# A nanobody against a bacterial S-adenosyl-L-methionine hydroxide adenosyltransferase C-terminal domain-containing protein

The starting design was a 121-residue nanobody, modelled with all three CDR loops against this bacterial protein.

Target sequence: MHWSSVREAHGAVAGTVLHVDRFGNLVTSIRAEAFESFGAVSVRLAGRALPFVGTYGDLTPGQAGALVGGSGRLEIAVREGSAAARLRARRGTPVVVSRSSPVRRVRRRP

Starting nanobody: QVQLVESGGGSVQAGGSLRLSCAASGYIFSIYAIAWFRQAPGKGDERVAVIGRFSGSTNYADSVKGRFTISQDNAKNTVYLQMNSLKPEDTALYYCASRLFGYTGAGFTNWGQGTQVTVSS

Predicted structure:
Amino acid sequence: MHWSSVREAHGAVAGTVLHVDRFGNLVTSIRAEAFESFGAVSVRLAGRALPFVGTYGDLTPGQAGALVGGSGRLEIAVREGSAAARLRARRGTPVVVSRSSPVRRVRRRP
Amino acid sequence: QVQLVESGGGSVQAGGSLRLSCAASGYIFSIYAIAWFRQAPGKGDERVAVIGRFSGSTNYADSVKGRFTISQDNAKNTVYLQMNSLKPEDTALYYCASRLFGYTGAGFTNWGQGTQVTVSS
């Protein structure tokens, strides 16, 4: 059981869902200070990529996303819905925050 | 949205001290760093100090190390810049800026309007 654990590696932090709040949001074990230095981040819940947003209002209705909430932790929400129900997630569901490189892709042209 | 409002600027003689405040409002949970910048006439912007909101870690420009101290009071959503041993070269518009979770690749994204500091010899 990893419900209270957080694992840190260079450029990534792994944790779990601690609980589902009364709105259906997932509150995770990952504290914001664990990824504060990452700058841009990518978030995966049970391997599923989620957009990382600044506020709940950055989501469109029905959209799932990750954000830092009033708990000071990474949270996962669905705007106008339940993240727990929509994503079929519960206490213990694994979550990862990874450092995301800035997009400066240099592609060879055919 | 996040708003930043600076205060505490003014005129002081060389060797004096001032304390600047940067008050944050709005969705403050997305703020992960606040920095103080300054712009003197005829010069580019200089980042003078940075504080990590959750870690409390600090970083300073070489030009102000030992004289300036950045700090925060998260209960008041306010970051401070204590400026001691002020020099005429510290004369500038001082402004704060924030880094927000959820914005990719950008540096500081939300800026205050600034507070003037004038140091006379």
């Amino acid at each position: 059981m990893h419900w209270s654990s957080v694992r840190e590696a260079h450029g990534a932090v792994a944790g779990t869902v601690l609980h589902v709040d009364r709105f259906g949001n997932l509150v995770t074990s990952i504290r914001a200070e664990a990824f504060e230095s990452f700058g841009a981040v990518s978030v995966r819940l049970a391997g599923r990529a989620l957009p990382f947003v600044g506020t709940y209002g950055d989501l469109t209705p029905g959209q799932a996303g990750a954000l830092v909430g009033g708990s000071g932790r990474l949270e996962i929400a669905v705007r106008e819905g339940s993240a727990a129900a929509r994503l079929r997630a519960r206490r213990g569901t694994p979550v990862v925050v990874s450092r995301s490189s800035p997009v400066r892709r240099v592609r060879r042209r055919p | 949205q996040v708003q930043l409002v600076e205060s505490g600027g003014g005129s002081v003689q060389a060797g004096g001290s001032l304390r600047l405040s940067c008050a944050a409002s709005g969705y403050i949970f997305s703020i992960y760093a606040i920095a103080w910048f300054r712009q003197a006439p005829g010069k580019g912007d200089e980042r003078v100090a940075v504080i990590g909101r959750f870690s409390g870690s600090t970083n300073y420009a070489d030009s102000v190390k030992g004289r300036f101290t950045i700090s925060q009071d998260n209960a008041k959503n306010t970051v401070y810049l204590q400026m001691n041993s002020l020099k005429p070269e510290d004369t500038a518009l001082y402004y704060c800026a924030s880094r927000l979770f959820g914005y990719t690749g950008a540096g500081f994204t939300n800026w205050g309007q600034g507070t003037q500091v004038t140091v006379s010899s």

Numbering is sequential along each chain and follows no antibody scheme. In CDR1, Y27 lay against target T55 and hydrogen-bonded to the backbone of target V68, F29 covered target G69 and G70, and S30 met target G54. Target E36 touched binder Y32 and formed hydrogen bonds with R53, F54 and S55 of CDR2. From CDR3, F101 nestled among target A32, F35, E36, F52 and V68.

All structures and outcomes here are model predictions, untested by experiment. Each variant was built from, and compared with, the incumbent, the best design up to that point.

## F54Y

Swapping binder F54 for tyrosine sent computed binding sharply up. The ring kept its contacts with target A32 and E33 and traded packing against E36 for V68, while its backbone still bonded to E36. Binder Y27 gained target Y56, and binder R53 lost its hydrogen bond. A hydroxyl may suit this partly acidic surface, though it made no identified bond. This variant became the incumbent.

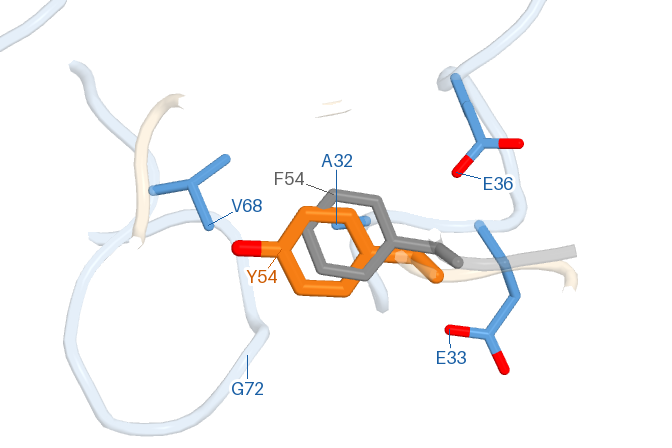
F54Y beside target A32, E33, E36 and V68, with the old side chain gray, the new one orange and target residues blue. Dashes in these pictures mark polar contacts in a single prediction; the discussion ignores those that don't recur across predictions.

## Y32R and T109S

With Y32R and T109S, computed binding was essentially unchanged. Binder R32 added a hydrogen bond to the backbone of target E36, and binder R53 regained its own, without evident benefit. Binder position 109 had no lasting contact in either form. Neither swap was kept.

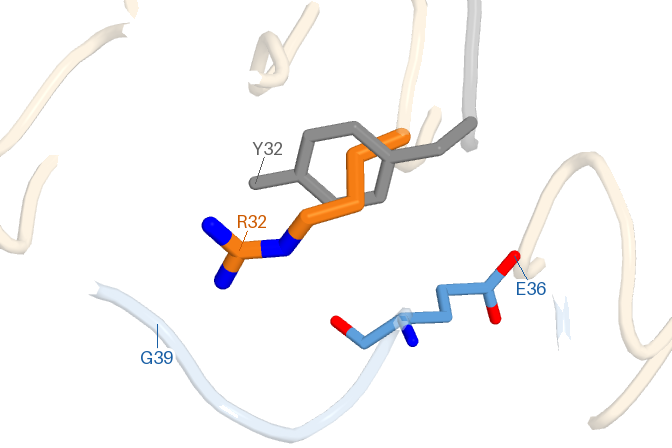
Y32R with target E36 and G39.

## F29S, G52K, S55N and G102W

Together, F29S, G52K, S55N and G102W were predicted to impair binding severely. The model found no reliable placement for the nanobody. The swaps removed the ring over target G69 and G70, altered a partner of target E36 and put bulk at two glycines, any of which might have been responsible.

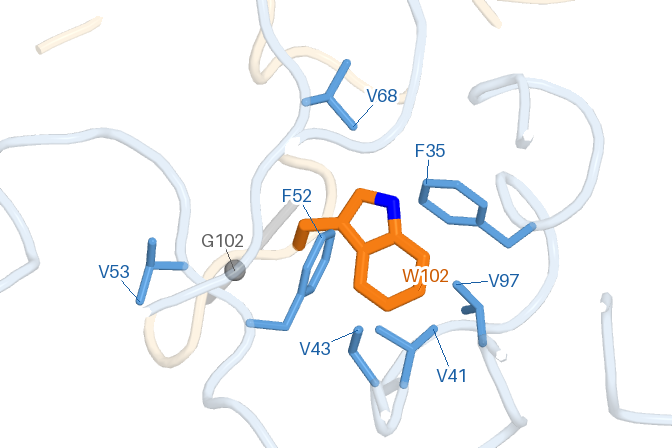
G102W near target F35, V41 and F52, overlaid on the incumbent's pose.

## T104S

Computed binding held about level with T104S. Neither side chain engaged the target consistently, so the lost methyl group probably had little to do there. The incumbent stayed.

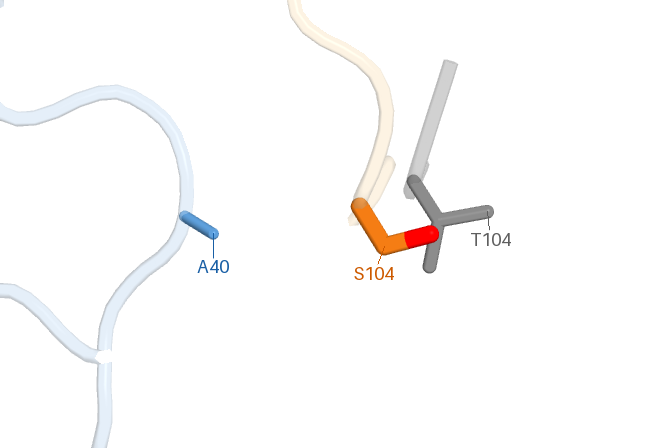
T104S near target A40.

## F29G and R53T

The pair F29G and R53T was predicted to destabilize the complex greatly, leaving its arrangement uncertain. Binder R53 had only grazed target E36, whereas F29 had covered target G69 and G70. Glycines expose flat backbone on which a ring can rest, making F29 the likelier, though unproven, loss.

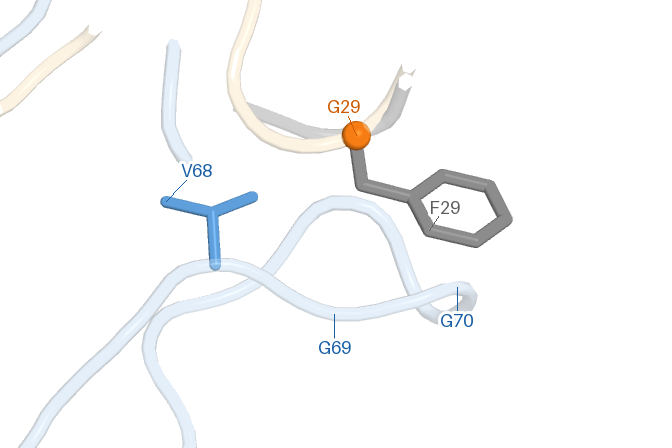
F29G by target V68, G69 and G70, overlaid on the incumbent's pose.

## Y27L and F101V

Under Y27L and F101V, computed binding fell steeply. No dependable pose emerged. Leucine lacked the hydroxyl with which Y27 could bond to the backbone of target V68, and valine was probably too short to fill the site occupied by binder F101.

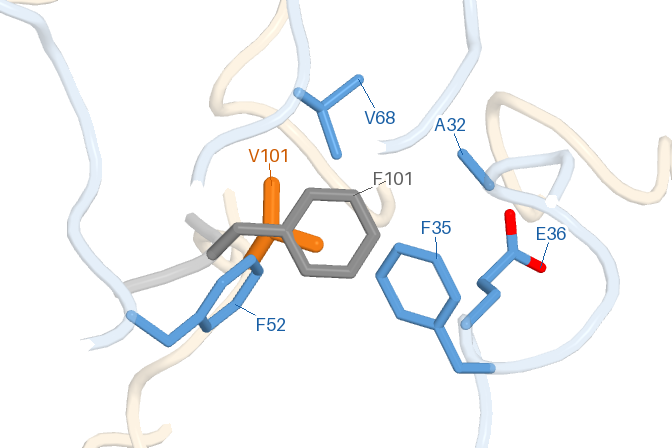
F101V among target A32, F35, E36, F52 and V68, overlaid on the incumbent's pose.

## S30G and G52S

Combining S30G with G52S was predicted to impair binding heavily. Binder G30 merely brushed target G54, against which serine had rested, while binder S52 stayed as marginal to target E36 as glycine had been. Binder F101 even gained a backbone hydrogen bond with target G54. These small shifts did not explain so large a drop.

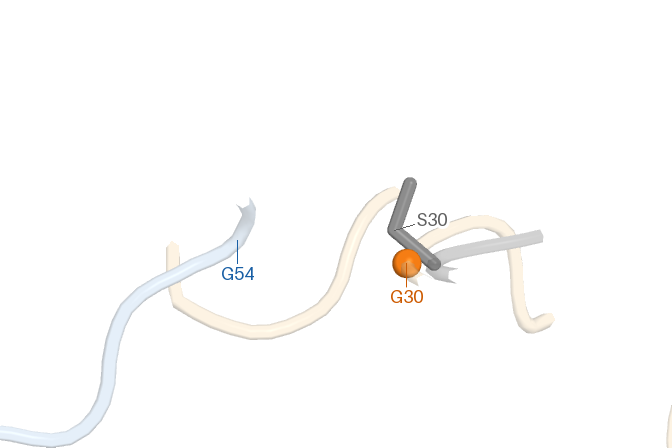
S30G beside target G54.

## I28T and Y32N

I28T with Y32N was predicted to stabilize the complex. Binder position 28 remained without a regular partner, while N32 both touched target E36 and bonded to its backbone. In CDR3, G102 gained a backbone hydrogen bond with target G39, and Y103 met target G39 and bonded to the backbone of target S37. Binder Y54 lost target V68.

Arginine had made the same bond to target E36 without benefit, so the gain may have owed more to the new CDR3 contacts. Both swaps were carried forward.

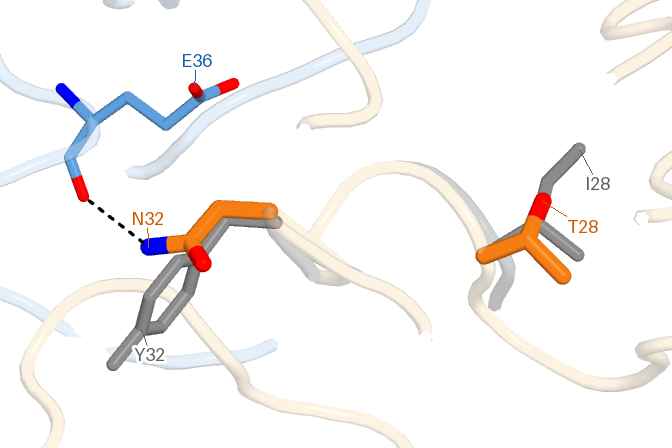
Y32N and I28T with target E36.

## N32L, G52E, G102N and Y103Q

Computed binding went far down with N32L, G52E, G102N and Y103Q. The nanobody adopted a different pose, with its L32 against target V68 instead of E36 and its E52 just grazing target G54. CDR3 lost its hydrogen bonds to target S37, G39 and A40. Leucine cannot donate a side-chain hydrogen bond, and glutamate may have been unwelcome near target E36, but neither effect was isolated.

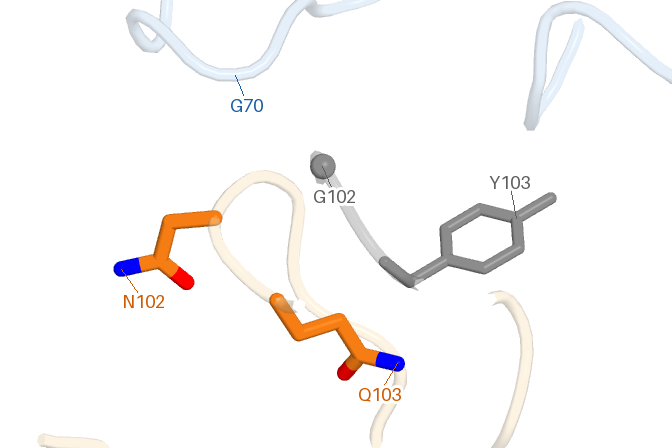
Y103Q and G102N near target G70, with the earlier binder overlaid on the new pose.

## F101L

On its own, F101L was predicted to destabilize the complex severely. The nanobody no longer had a well-defined position. Leucine preserved the hydrophobic character, so this site apparently called for the size and flat shape of a ring between target F35, F52 and V68.

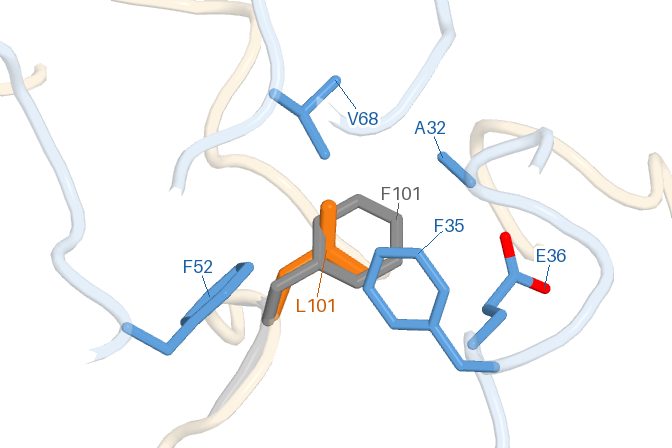
F101L among target A32, F35, E36, F52 and V68.

## N32W, S55E, F101E and G102R

The swaps N32W, S55E, F101E and G102R drove computed binding sharply down. No trustworthy pose remained. Two new carboxylates at positions that had contacted target E36 could have repelled it, and one also replaced the ring in a largely nonpolar site.

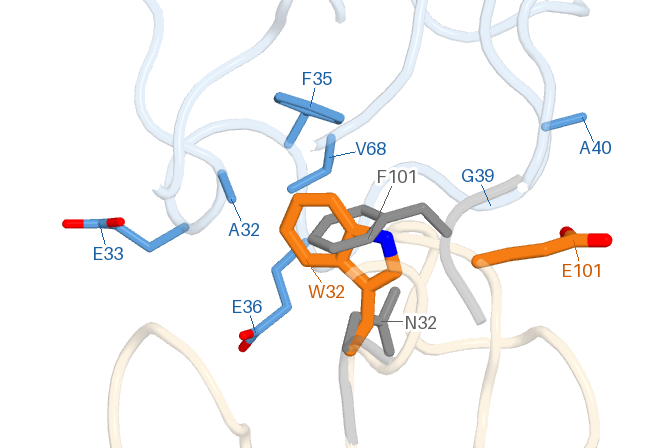
F101E and N32W near target F35, E36 and V68, overlaid on the incumbent's pose.

## Y54F

Reversing the first swap with Y54F was predicted to impair binding greatly. Phenylalanine kept the backbone bond to target E36 and added contacts with target V68 and G72, but binder G102 lost its bond to target G39. Tyrosine was thus preferred in two backgrounds, although the contacts revealed no direct role for its hydroxyl.

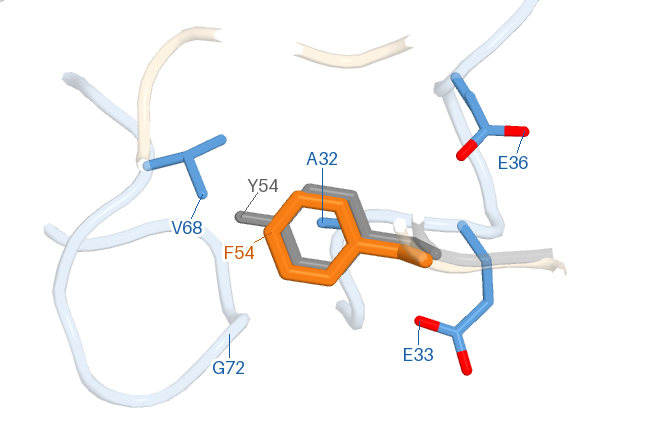
Y54F beside target A32, E33, E36, V68 and G72.

## Y54L and S55N

For Y54L with S55N, computed binding dropped a long way. The pose became uncertain. The ring over target A32 and E33 was gone, and the longer asparagine may have been unable to reproduce serine's bonding to target E36.

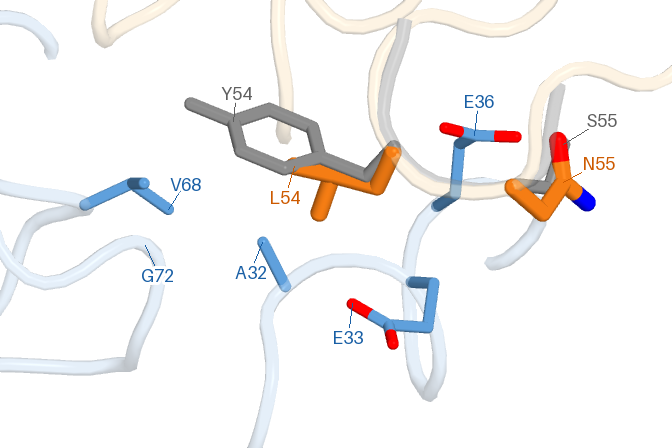
Y54L and S55N near target A32, E33 and E36, overlaid on the incumbent's pose.

## Y27R and Y103W

Y27R and Y103W were jointly predicted to destabilize the complex markedly, and the model could not settle on a placement. Both tyrosines had combined packing with a hydrogen bond to target backbone, Y27 at V68 and Y103 at S37. The replacements could also donate bonds, but perhaps with unsuitable geometry.

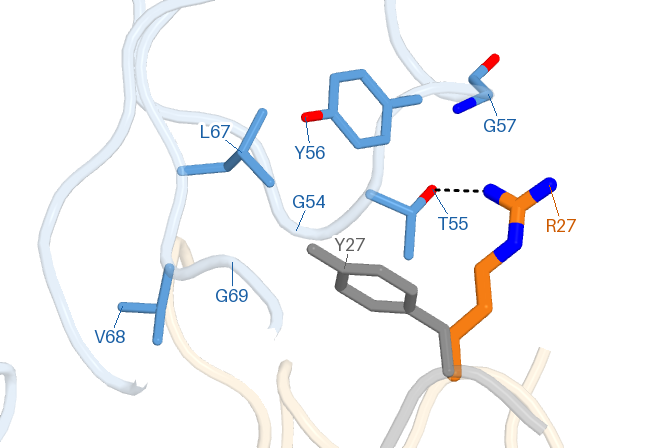
Y27R near target G54, T55 and V68.

## L100F, G102S, Y103S and T104S

With L100F, G102S, Y103S and T104S, computed binding went up. Binder S102 formed a backbone hydrogen bond with target V41, replacing glycine's bond with target G39. Binder S103 gave up tyrosine's bonds and only skimmed the surface, while binder positions 100 and 104 stayed peripheral. Smaller side chains may have let the loop pair with the target strand at V41, but no single swap could be credited. All four entered the incumbent.

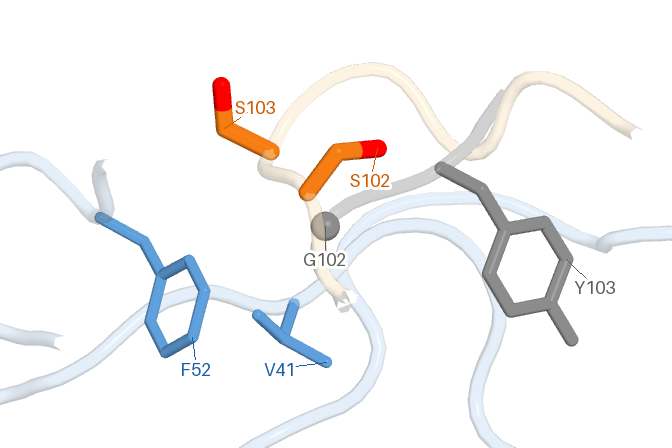
Y103S and G102S near target V41 and F52, with the earlier binder overlaid on the new pose.

## Y27Q, N32T, R99Q and F101Y

Introducing Y27Q, N32T, R99Q and F101Y was predicted to impair binding drastically. The complex had no reliable geometry. Binder R99 had scarcely reached target E36, but the other three had been firm contacts. An added hydroxyl might have been hard to bury at binder position 101, though losing Y27 or N32 could also have accounted for the result.

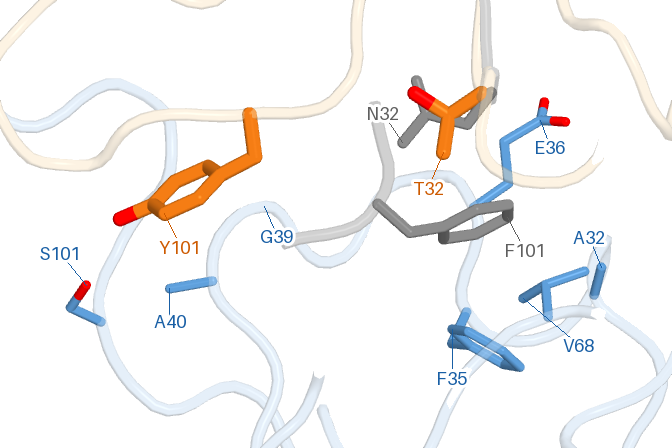
F101Y and N32T near target F35, E36 and V68, overlaid on the incumbent's pose.

## S103F

S103F lowered computed binding. Like serine, the ring made only glancing contacts with target A40, V41, F52 and S100, adding a faint one with target S42. It apparently brought hydrophobic bulk without finding a place to bury it, and serine was retained.

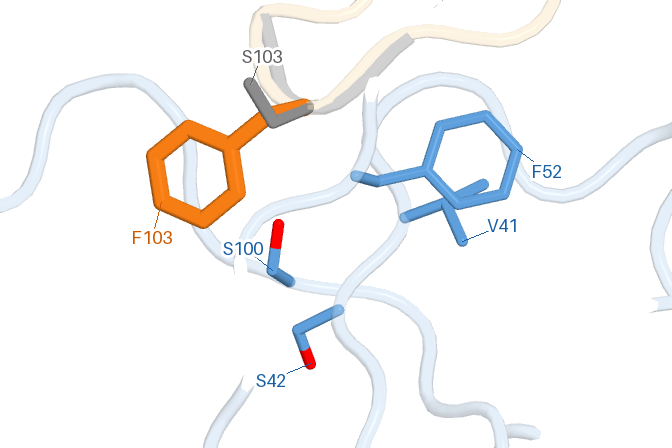
S103F near target V41, S42, F52 and S100.

## What the target wants from a binder

The best design carried I28T, Y32N, F54Y, L100F, G102S, Y103S and T104S. Its computed binding was far above that of the start, and its interface was modelled with confidence.

Final nanobody: QVQLVESGGGSVQAGGSLRLSCAASGYTFSINAIAWFRQAPGKGDERVAVIGRYSGSTNYADSVKGRFTISQDNAKNTVYLQMNSLKPEDTALYYCASRFFSSSGAGFTNWGQGTQVTVSS

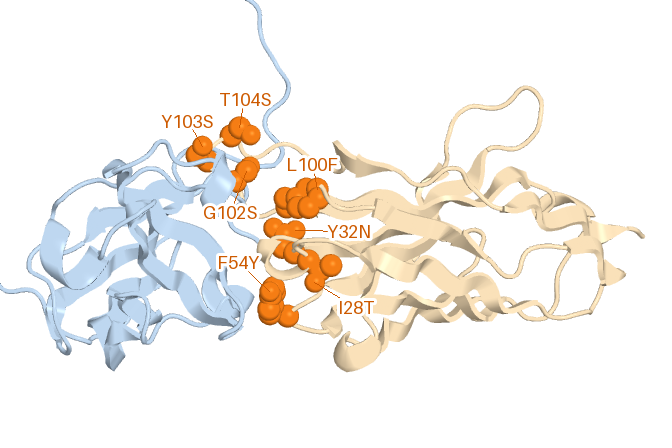
The final complex, with the target pale blue, the binder pale orange and side chains that differ from the start as orange spheres.

The predictions favor two aromatic anchors, each supported by single swaps: binder F101 among target A32, F35, F52 and V68, and binder Y54 over target A32 and E33. They also favor keeping binder Y27, F29 and S30 on the target's glycine-rich patches, although these were changed only alongside other residues.

Around target E36, the favored arrangement is a set of hydrogen bonds from the small polar side chains of binder N32 and S55 and from the CDR2 backbone. In CDR3, it is compact serines at binder positions 102 and 103, with backbone bonding to target V41.

The predictions argue against leucine at binder position 101 and phenylalanine at 54 or, in the final loop, 103. On weaker evidence from combined swaps, they also discourage acidic residues near target E36 and any replacement of binder G52.